The target is a CatB-related O-acetyltransferase from Actinomycetes. Its site combines loops, short stretches of strand and a group of helices, and offers both nonpolar and charged side chains.

Target sequence: MRRGLPGVGSDGHPSSKGDIVIEHDVWIATGVTIVSGVTIGTGAVVGAGSVVTRDVAPYTIVAGNPARLVRPRLDSDVAREMLDIAWWNWPDADVERFADELVAKDTRTALASLREHAATLTT

Starting minibinder: HAYVVKAFFARNAKNKRLAALLLIQMYMISQEDIEYHKEQGGENSEVIKELEKILKKVKKEAKKVKGKNDDEVKEYIKDIQDISEKLSKLIAR

The two are predicted to dock like this:
């Protein structure tokens, strides 16, 4: 689900280049500044005090002024699977039910269960 | 324009949803960062010790809110957000 920040207009979709876009499952630490027109990708983590001047790729950690890639969160194939699974869209009960799989030490070991459940929510 | 962002999820979610998202995110991020630092040869580093404390608090709060309804979860939101603030100072150091 795409979300704009409070007080940021997203009404001019085709012609709006100034909007900040915060995708899903994003963690933004304290004291972060985001420049207009930047997209923060799904699953991204932005370190405290960072100044984000460029788009942040999904499932990456960035930090600094200007923000730079610190590291990916997940292997690229696992990240693609998590984007398809889209657990942040699940009903609260399902998130609670599958919490152990979501927080598995190695996400790869849980992907089959998560993918199977995601398929039951979309036909 | 530039926007200062603090606690992005805190204001607009129902208590139960907010708690679940924050606890799961903090669990995942803390666990991932602990493993990252261990792979960098810093198994006894102060950062790992602090992240392990955060993860323990996250697990404890998750047990407290498990199965509770939205009104019941409300009383734990401040504690969960306090953990989030502490984690935000450790991540990407």
């Amino acid at each position: 689900m795409r979300r704009g920040l409070p007080g940021v207009g997203s009404d001019g979709h085709p012609s709006s280049k100034g909007d900040i876009v915060i995708e899903h499952d994003v963690w933004i630490a304290t004291g972060v500044t985001i420049v207009s027109g930047v997209t923060i990708g799904t699953g991204a983590v932005v370190g405290a005090g960072s100044v984000v001047t460029r788009d942040v790729a999904p499932y990456t950690i960035v930090a600094g002024n200007p923000a730079r890639l610190v590291r990916p969160r997940l292997d690229s194939d696992v990240a693609r699977e998590m984007l398809d699974i889209a657990w942040w869209n699940w009903p609260d009960a399902d998130v609670e039910r599958f919490a152990d799989e979501l927080v598995a030490k190695d996400t790869r070991t849980a992907l089959a269960s998560l993918r199977e459940h995601a398929a039951t929510l979309t036909t | 324009h530039a926007y200062v962002v603090k606690a992005f999820f805190a204001r607009n979610a129902k208590n139960k949803r907010l708690a679940a998202l924050l606890l799961i995110q903090m669990y995942m991020i803390s666990q991932e960062d602990i493993e990252y630092h261990k792979e960098q040869g810093g198994e006894n580093s102060e950062v790992i010790k602090e992240l392990e404390k955060i993860l323990k608090k996250v697990k404890k709060e998750a047990k407290k809110v498990k199965g509770k309804n939205d009104d019941e979860v409300k009383e734990y939101i401040k504690d969960i957000q306090d953990i989030s603030e502490k984690l935000s100072k450790l991540i990407a150091r």

The binder has four helices, and helix 2 runs along the site, from target Asp92 past Trp87 and Trp27 to Arg71. All structures and binding outcomes here are computed, and none has been measured. Each mutant is compared with the reference, the best design so far, and mutations always refer to the binder.

## Mutant 1

Q: Should p.Ile24Lys with p.Met26Phe be considered a downgrade from the starting design?

A: Yes, a large predicted downgrade, with no reliable placement on the target. In helix 2, Ile24 rests against target Trp87 and Leu102, while Met26 only grazes target Trp27. Burying lysine's charge is plausibly costly, though the bulkier phenylalanine may contribute.

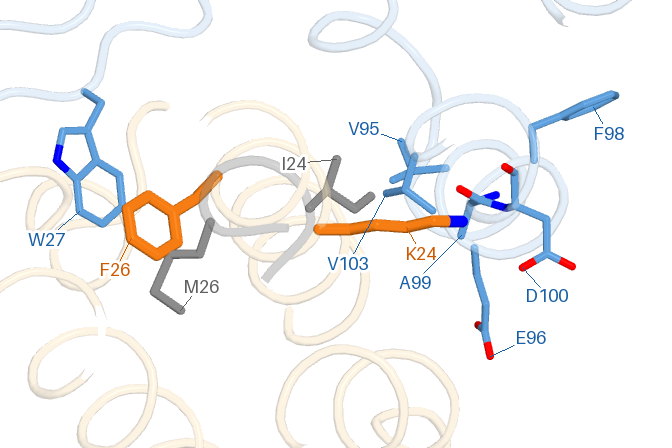
p.Ile24Lys and p.Met26Phe overlaid on the reference pose near target Trp27, Phe98 and Val103, with old side chains gray, new ones orange and target residues blue. Each close-up shows one of several predicted models, with close polar atoms joined by dashes; some don't hold up in repeat predictions, and the text doesn't count them.

## Mutant 2

Q: How do p.Phe8Met and p.Lys66Leu change affinity?

A: They probably lower it sharply, and the binder cannot be placed with confidence. Phe8, in helix 1, has no steady target contact, and Lys66, in a loop, just brushes target Glu96. These contacts do not explain the loss.

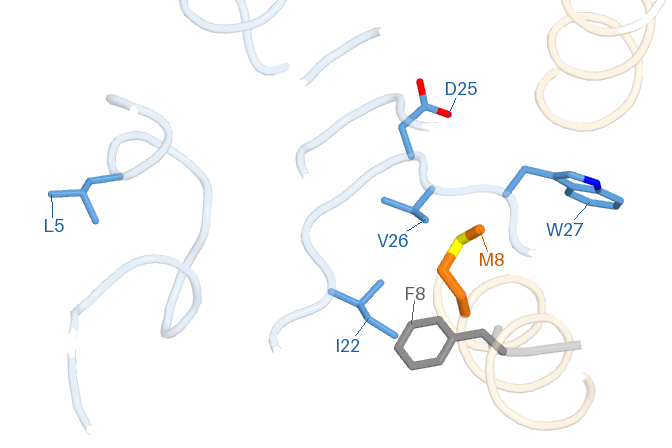
p.Phe8Met with target Ile22, Asp25 and Trp27.

## Mutant 3

Q: Is p.Lys16His with p.Tyr27Pro an upgrade or a downgrade?

A: A large predicted downgrade, leaving no dependable pose. In the reference, Lys16 grazes target Glu96 and Tyr27 leans on target Val103. Proline removes the ring and a backbone hydrogen-bond donor in the middle of helix 2, making it the likelier cause.

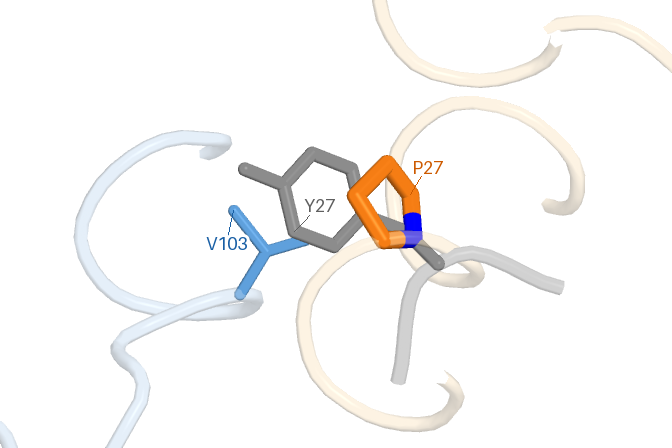
p.Tyr27Pro overlaid on the reference pose beside target Val103.

## Mutant 4

Q: Do p.Phe9Met and p.Glu85Met improve or worsen binding?

A: Neither; the prediction looks neutral. Met9, in helix 1, finds target Pro6 where phenylalanine had no steady partner. Met85, in helix 4, settles against target Thr30, which glutamate only skimmed. Added contact need not bring a gain, and the starting design remains the reference.

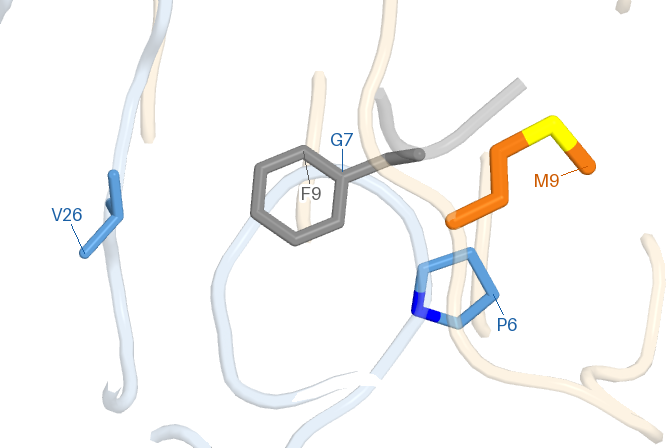
p.Phe9Met with target Pro6, Gly7 and Val26.

## Mutant 5

Q: Would you expect p.Phe8Tyr and p.Ser84Gly to destabilise the complex?

A: No, predicted stability stays about the same. Position 8 still lacks a steady partner, and position 84, in helix 4, still only grazes target Trp27. The pose shifts and binder Ser88 gains a hydrogen bond to that tryptophan, but neither mutation is kept.

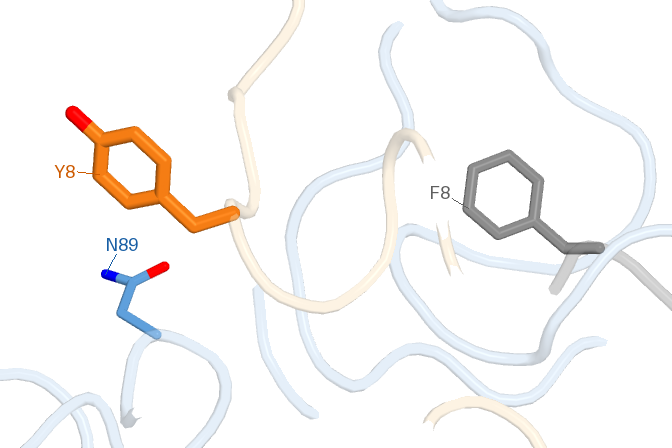
p.Phe8Tyr near target Asn89, with the old binder overlaid on the new pose.

## Mutant 6

Q: Should p.Phe9Ile with p.Glu32Lys count as a downgrade?

A: Yes, a plain predicted downgrade. Position 9 stays clear of the target. Glu32, in helix 2, lies against target Arg73 and forms a salt bridge with it, whereas lysine hardly reaches it. Replacing attraction with like charges probably explains the loss.

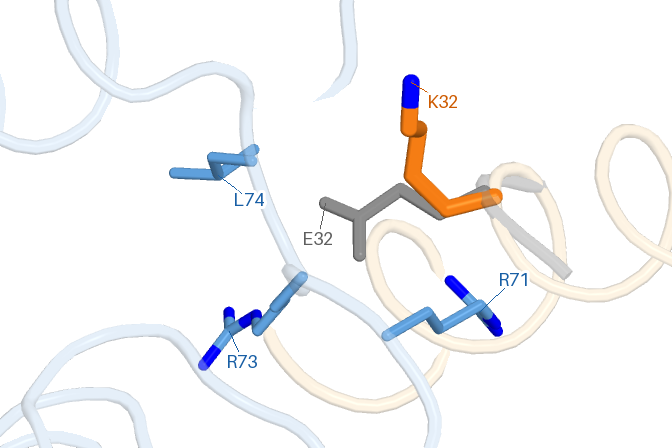
p.Glu32Lys with target Arg71, Arg73 and Leu74.

## Mutant 7

Q: How do p.Phe8Tyr and p.Gln25Arg change affinity?

A: They probably leave it about unchanged, and are not kept. Gln25, in helix 2, hydrogen-bonds to target Asp25 and to the backbone of Asp25 and Val26. Arginine retains the Val26 bond and the contact with target Trp27, while Tyr8 grazes Val26. As the pose shifts, new contacts with target Val95 and Glu96 may offset losses at Val103.

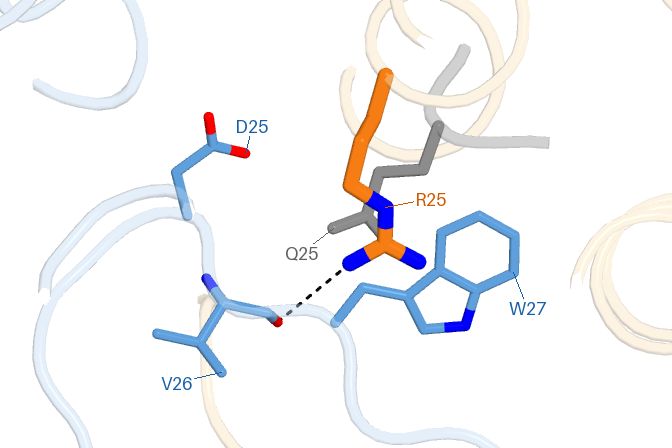
p.Gln25Arg with target Asp25, Val26 and Trp27.

## Mutant 8

Q: Is p.Met26Val with p.Asp33Ala an upgrade or a downgrade?

A: Neither; a sideways move is predicted, so the reference stands. Position 26 remains marginal. Alanine gives up the salt bridge from Asp33, in helix 2, to target Arg71. That bridge seems dispensable here, although the shifted pose may compensate by bringing binder Glu32 against target Leu74.

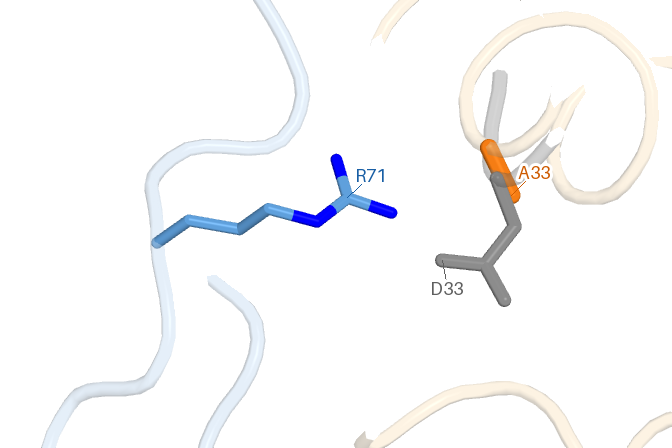
p.Asp33Ala beside target Arg71.

## Mutant 9

Q: Do p.Ala2Gln and p.Glu32Val improve or worsen binding?

A: They worsen predicted binding greatly, and the pose shifts. Gln2, in helix 1, loses alanine's faint contact with target Ile34 through Ser36. Val32 still touches target Arg73 but cannot form the salt bridge. Both replacements of Glu32 accompany losses, suggesting that its charge matters, though neither is tested alone.

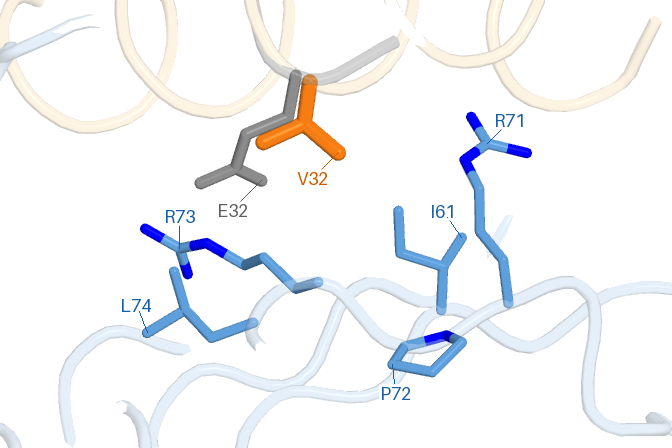
p.Glu32Val with target Arg71, Arg73 and Leu74.

## Mutant 10

Q: Would you expect p.Ile24Thr and p.Tyr27Phe to destabilise the complex?

A: No, the complex is predicted to be plainly more stable. Thr24 keeps target Trp87 and trades Leu102 for Phe98. Phe27 now reaches target Leu102 as well as Val103. The pose shifts, bringing binder Ala20 against target Val95 and Glu96. A smaller residue at 24 and a less polar ring at 27 may seat helix 2 better on this nonpolar patch. This mutant becomes the reference.

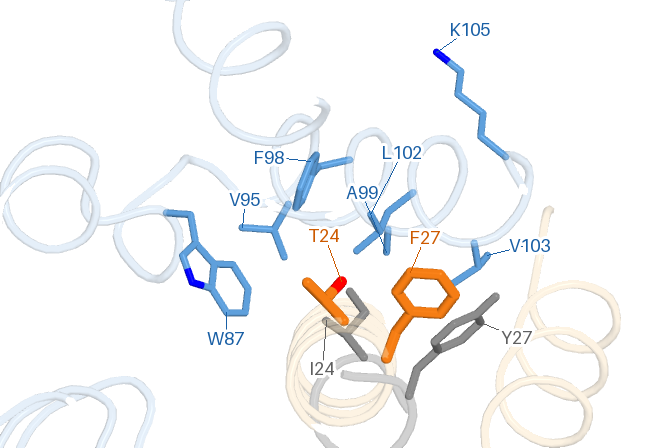
p.Ile24Thr and p.Tyr27Phe with target Trp87, Phe98, Leu102 and Val103.

## Mutant 11

Q: Should p.Leu21Val with p.Phe27Tyr be considered a downgrade?

A: No, essentially a lateral move in the prediction, and it is not kept. Val21, in helix 2, holds target Trp87 but loses leucine's reach to Val95. Tyr27 touches target Leu102 and Val103 just as phenylalanine does. This hints that Thr24 matters more to the previous gain, though the change at 21 clouds the comparison.

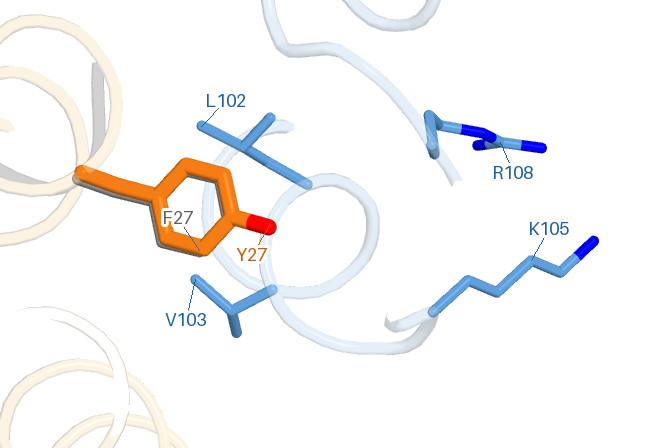
p.Phe27Tyr with target Leu102, Val103 and Lys105.

## Mutant 12

Q: How do p.Lys59Trp and p.Ser88Val change affinity?

A: They probably lower it greatly, and no trustworthy pose emerges. Lys59, in helix 3, touches target Val103 and pairs with Asp106, a salt bridge tryptophan cannot make. Ser88, in helix 4, sits against target Trp27 and Ala29, where branched valine may be crowded. Either could be responsible.

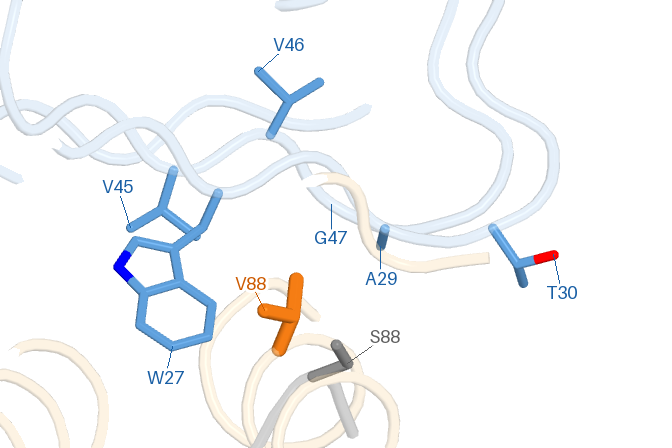
p.Ser88Val with target Trp27, Ala29 and Thr30.

## Mutant 13

Q: Is p.Gln25Arg with p.Glu85Thr an upgrade or a downgrade?

A: A large predicted downgrade, with a shifted pose. Arg25 gains a salt bridge to target Asp25 but loses glutamine's bonds to the target backbone. The shorter Thr85 loses glutamate's hydrogen bond to target Thr30. The new charge pair apparently cannot repay these losses.

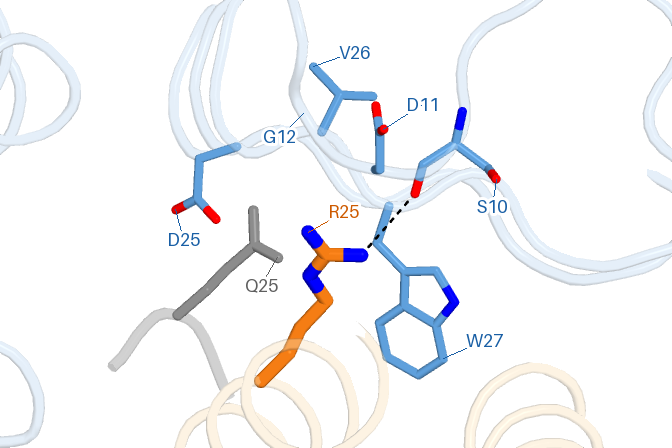
p.Gln25Arg with target Asp25, Val26 and Trp27.

## Mutant 14

Q: Do p.Gln31Ser and p.Glu35Asn improve or worsen binding?

A: They plainly improve predicted binding. Ser31 gives up glutamine's hydrogen bond to the backbone of target Ala110 and nestles against Thr107. Asn35 bonds to the backbone of target Thr107, where glutamate had no steady contact. Short, neutral side chains seem to fit this end of helix 2 to the target loop. Both are kept in the new reference.

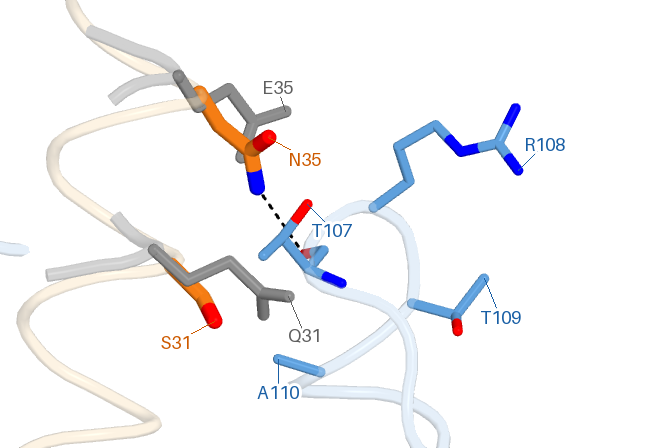
p.Gln31Ser and p.Glu35Asn with target Thr107, Arg108 and Ala110.

## Mutant 15

Q: Would you expect p.Gln25Arg and p.Ser88Asp to destabilise the complex?

A: Yes, it is likely much less stable. Arg25 again swaps backbone hydrogen bonds for a salt bridge to target Asp25, and loses target Trp87. Asp88 bonds to target Trp27 and the Thr30 backbone, but the pose shifts and binder Ala20 leaves target Val95 and Glu96. These longer, charged side chains may unseat helix 2.

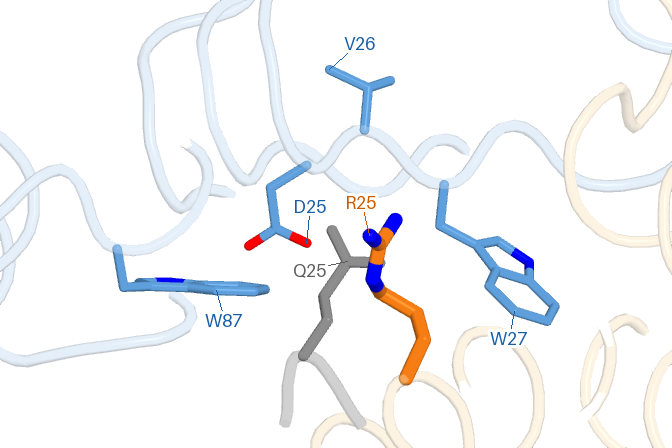
p.Gln25Arg with target Asp25, Trp27 and Trp87.

## Mutant 16

Q: Should p.Phe8Tyr with p.Gln25Arg count as a downgrade from the present reference?

A: Yes, a large predicted downgrade, in a different pose. Tyr8 loses the contact Phe8 now makes with target Ile22. Arg25 pairs with target Asp25 but loses the backbone bonds and Trp87. The same mutations look neutral in the starting design, where arginine keeps a backbone bond and Phe8 has no contact to lose, so tolerance seems to depend on how the binder sits.

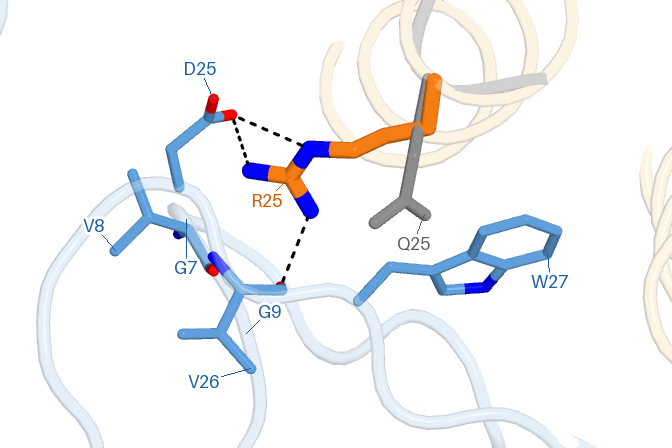
p.Gln25Arg with target Asp25, Val26 and Trp27, the old binder overlaid on the new pose.

## Mutant 17

Q: How do p.His1Asn and p.Arg17Met change affinity?

A: They probably lower it sharply, and the binder's placement becomes uncertain. His1, at the N-terminus, has no steady contact in the reference. Arg17, in helix 2, bonds to the backbone of target Trp88 and Trp90, forms a salt bridge with Asp92 and touches Val95. Methionine cannot supply those polar interactions, making it the likelier cause.

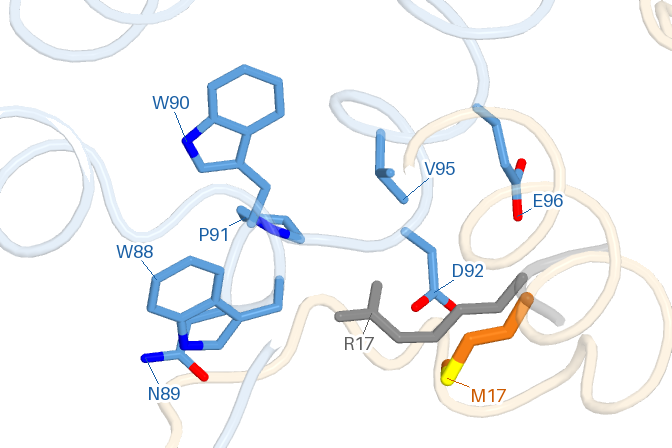
p.Arg17Met overlaid on the reference pose near target Trp88, Trp90 and Asp92.

## The resulting design

Mutant 14 is the best overall. It carries p.Ile24Thr, p.Tyr27Phe, p.Gln31Ser and p.Glu35Asn, and is predicted to bind far better than the starting design, with a confidently modelled interface.

Final sequence: HAYVVKAFFARNAKNKRLAALLLTQMFMISSEDINYHKEQGGENSEVIKELEKILKKVKKEAKKVKGKNDDEVKEYIKDIQDISEKLSKLIAR

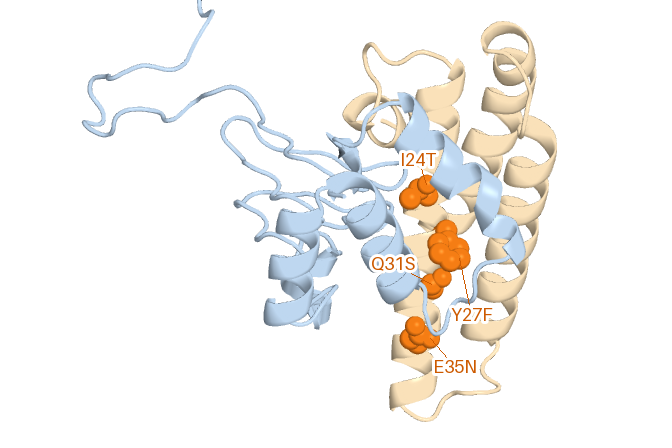
The final complex, with the target pale blue, the binder pale orange and side chains that differ from the start as orange spheres.

## What this target wants

Every mutant changes a pair of residues, so preferences at single positions are inferences. The predictions favor an interface carried by helix 2, with specific polar anchors: binder Arg17 for target Asp92 and the nearby backbone, Gln25 for the backbone of target Asp25 and Val26, and Glu32 for target Arg73.

Between these anchors, they favor a small, uncharged residue at binder position 24 against target Trp87 and Phe98, and an aromatic ring at 27 against target Leu102. Short, neutral polar residues at 31 and 35 suit target Thr107. Outside helix 2, binder Lys59 and the small Ser88 are worth retaining.

The predictions argue against lysine at 24, proline within helix 2, removing the charge at 17 or 32, and enlarging 88. Once the binder is reseated, they also disfavor arginine at 25, whose new salt bridge comes at the expense of hydrogen bonds to the target backbone.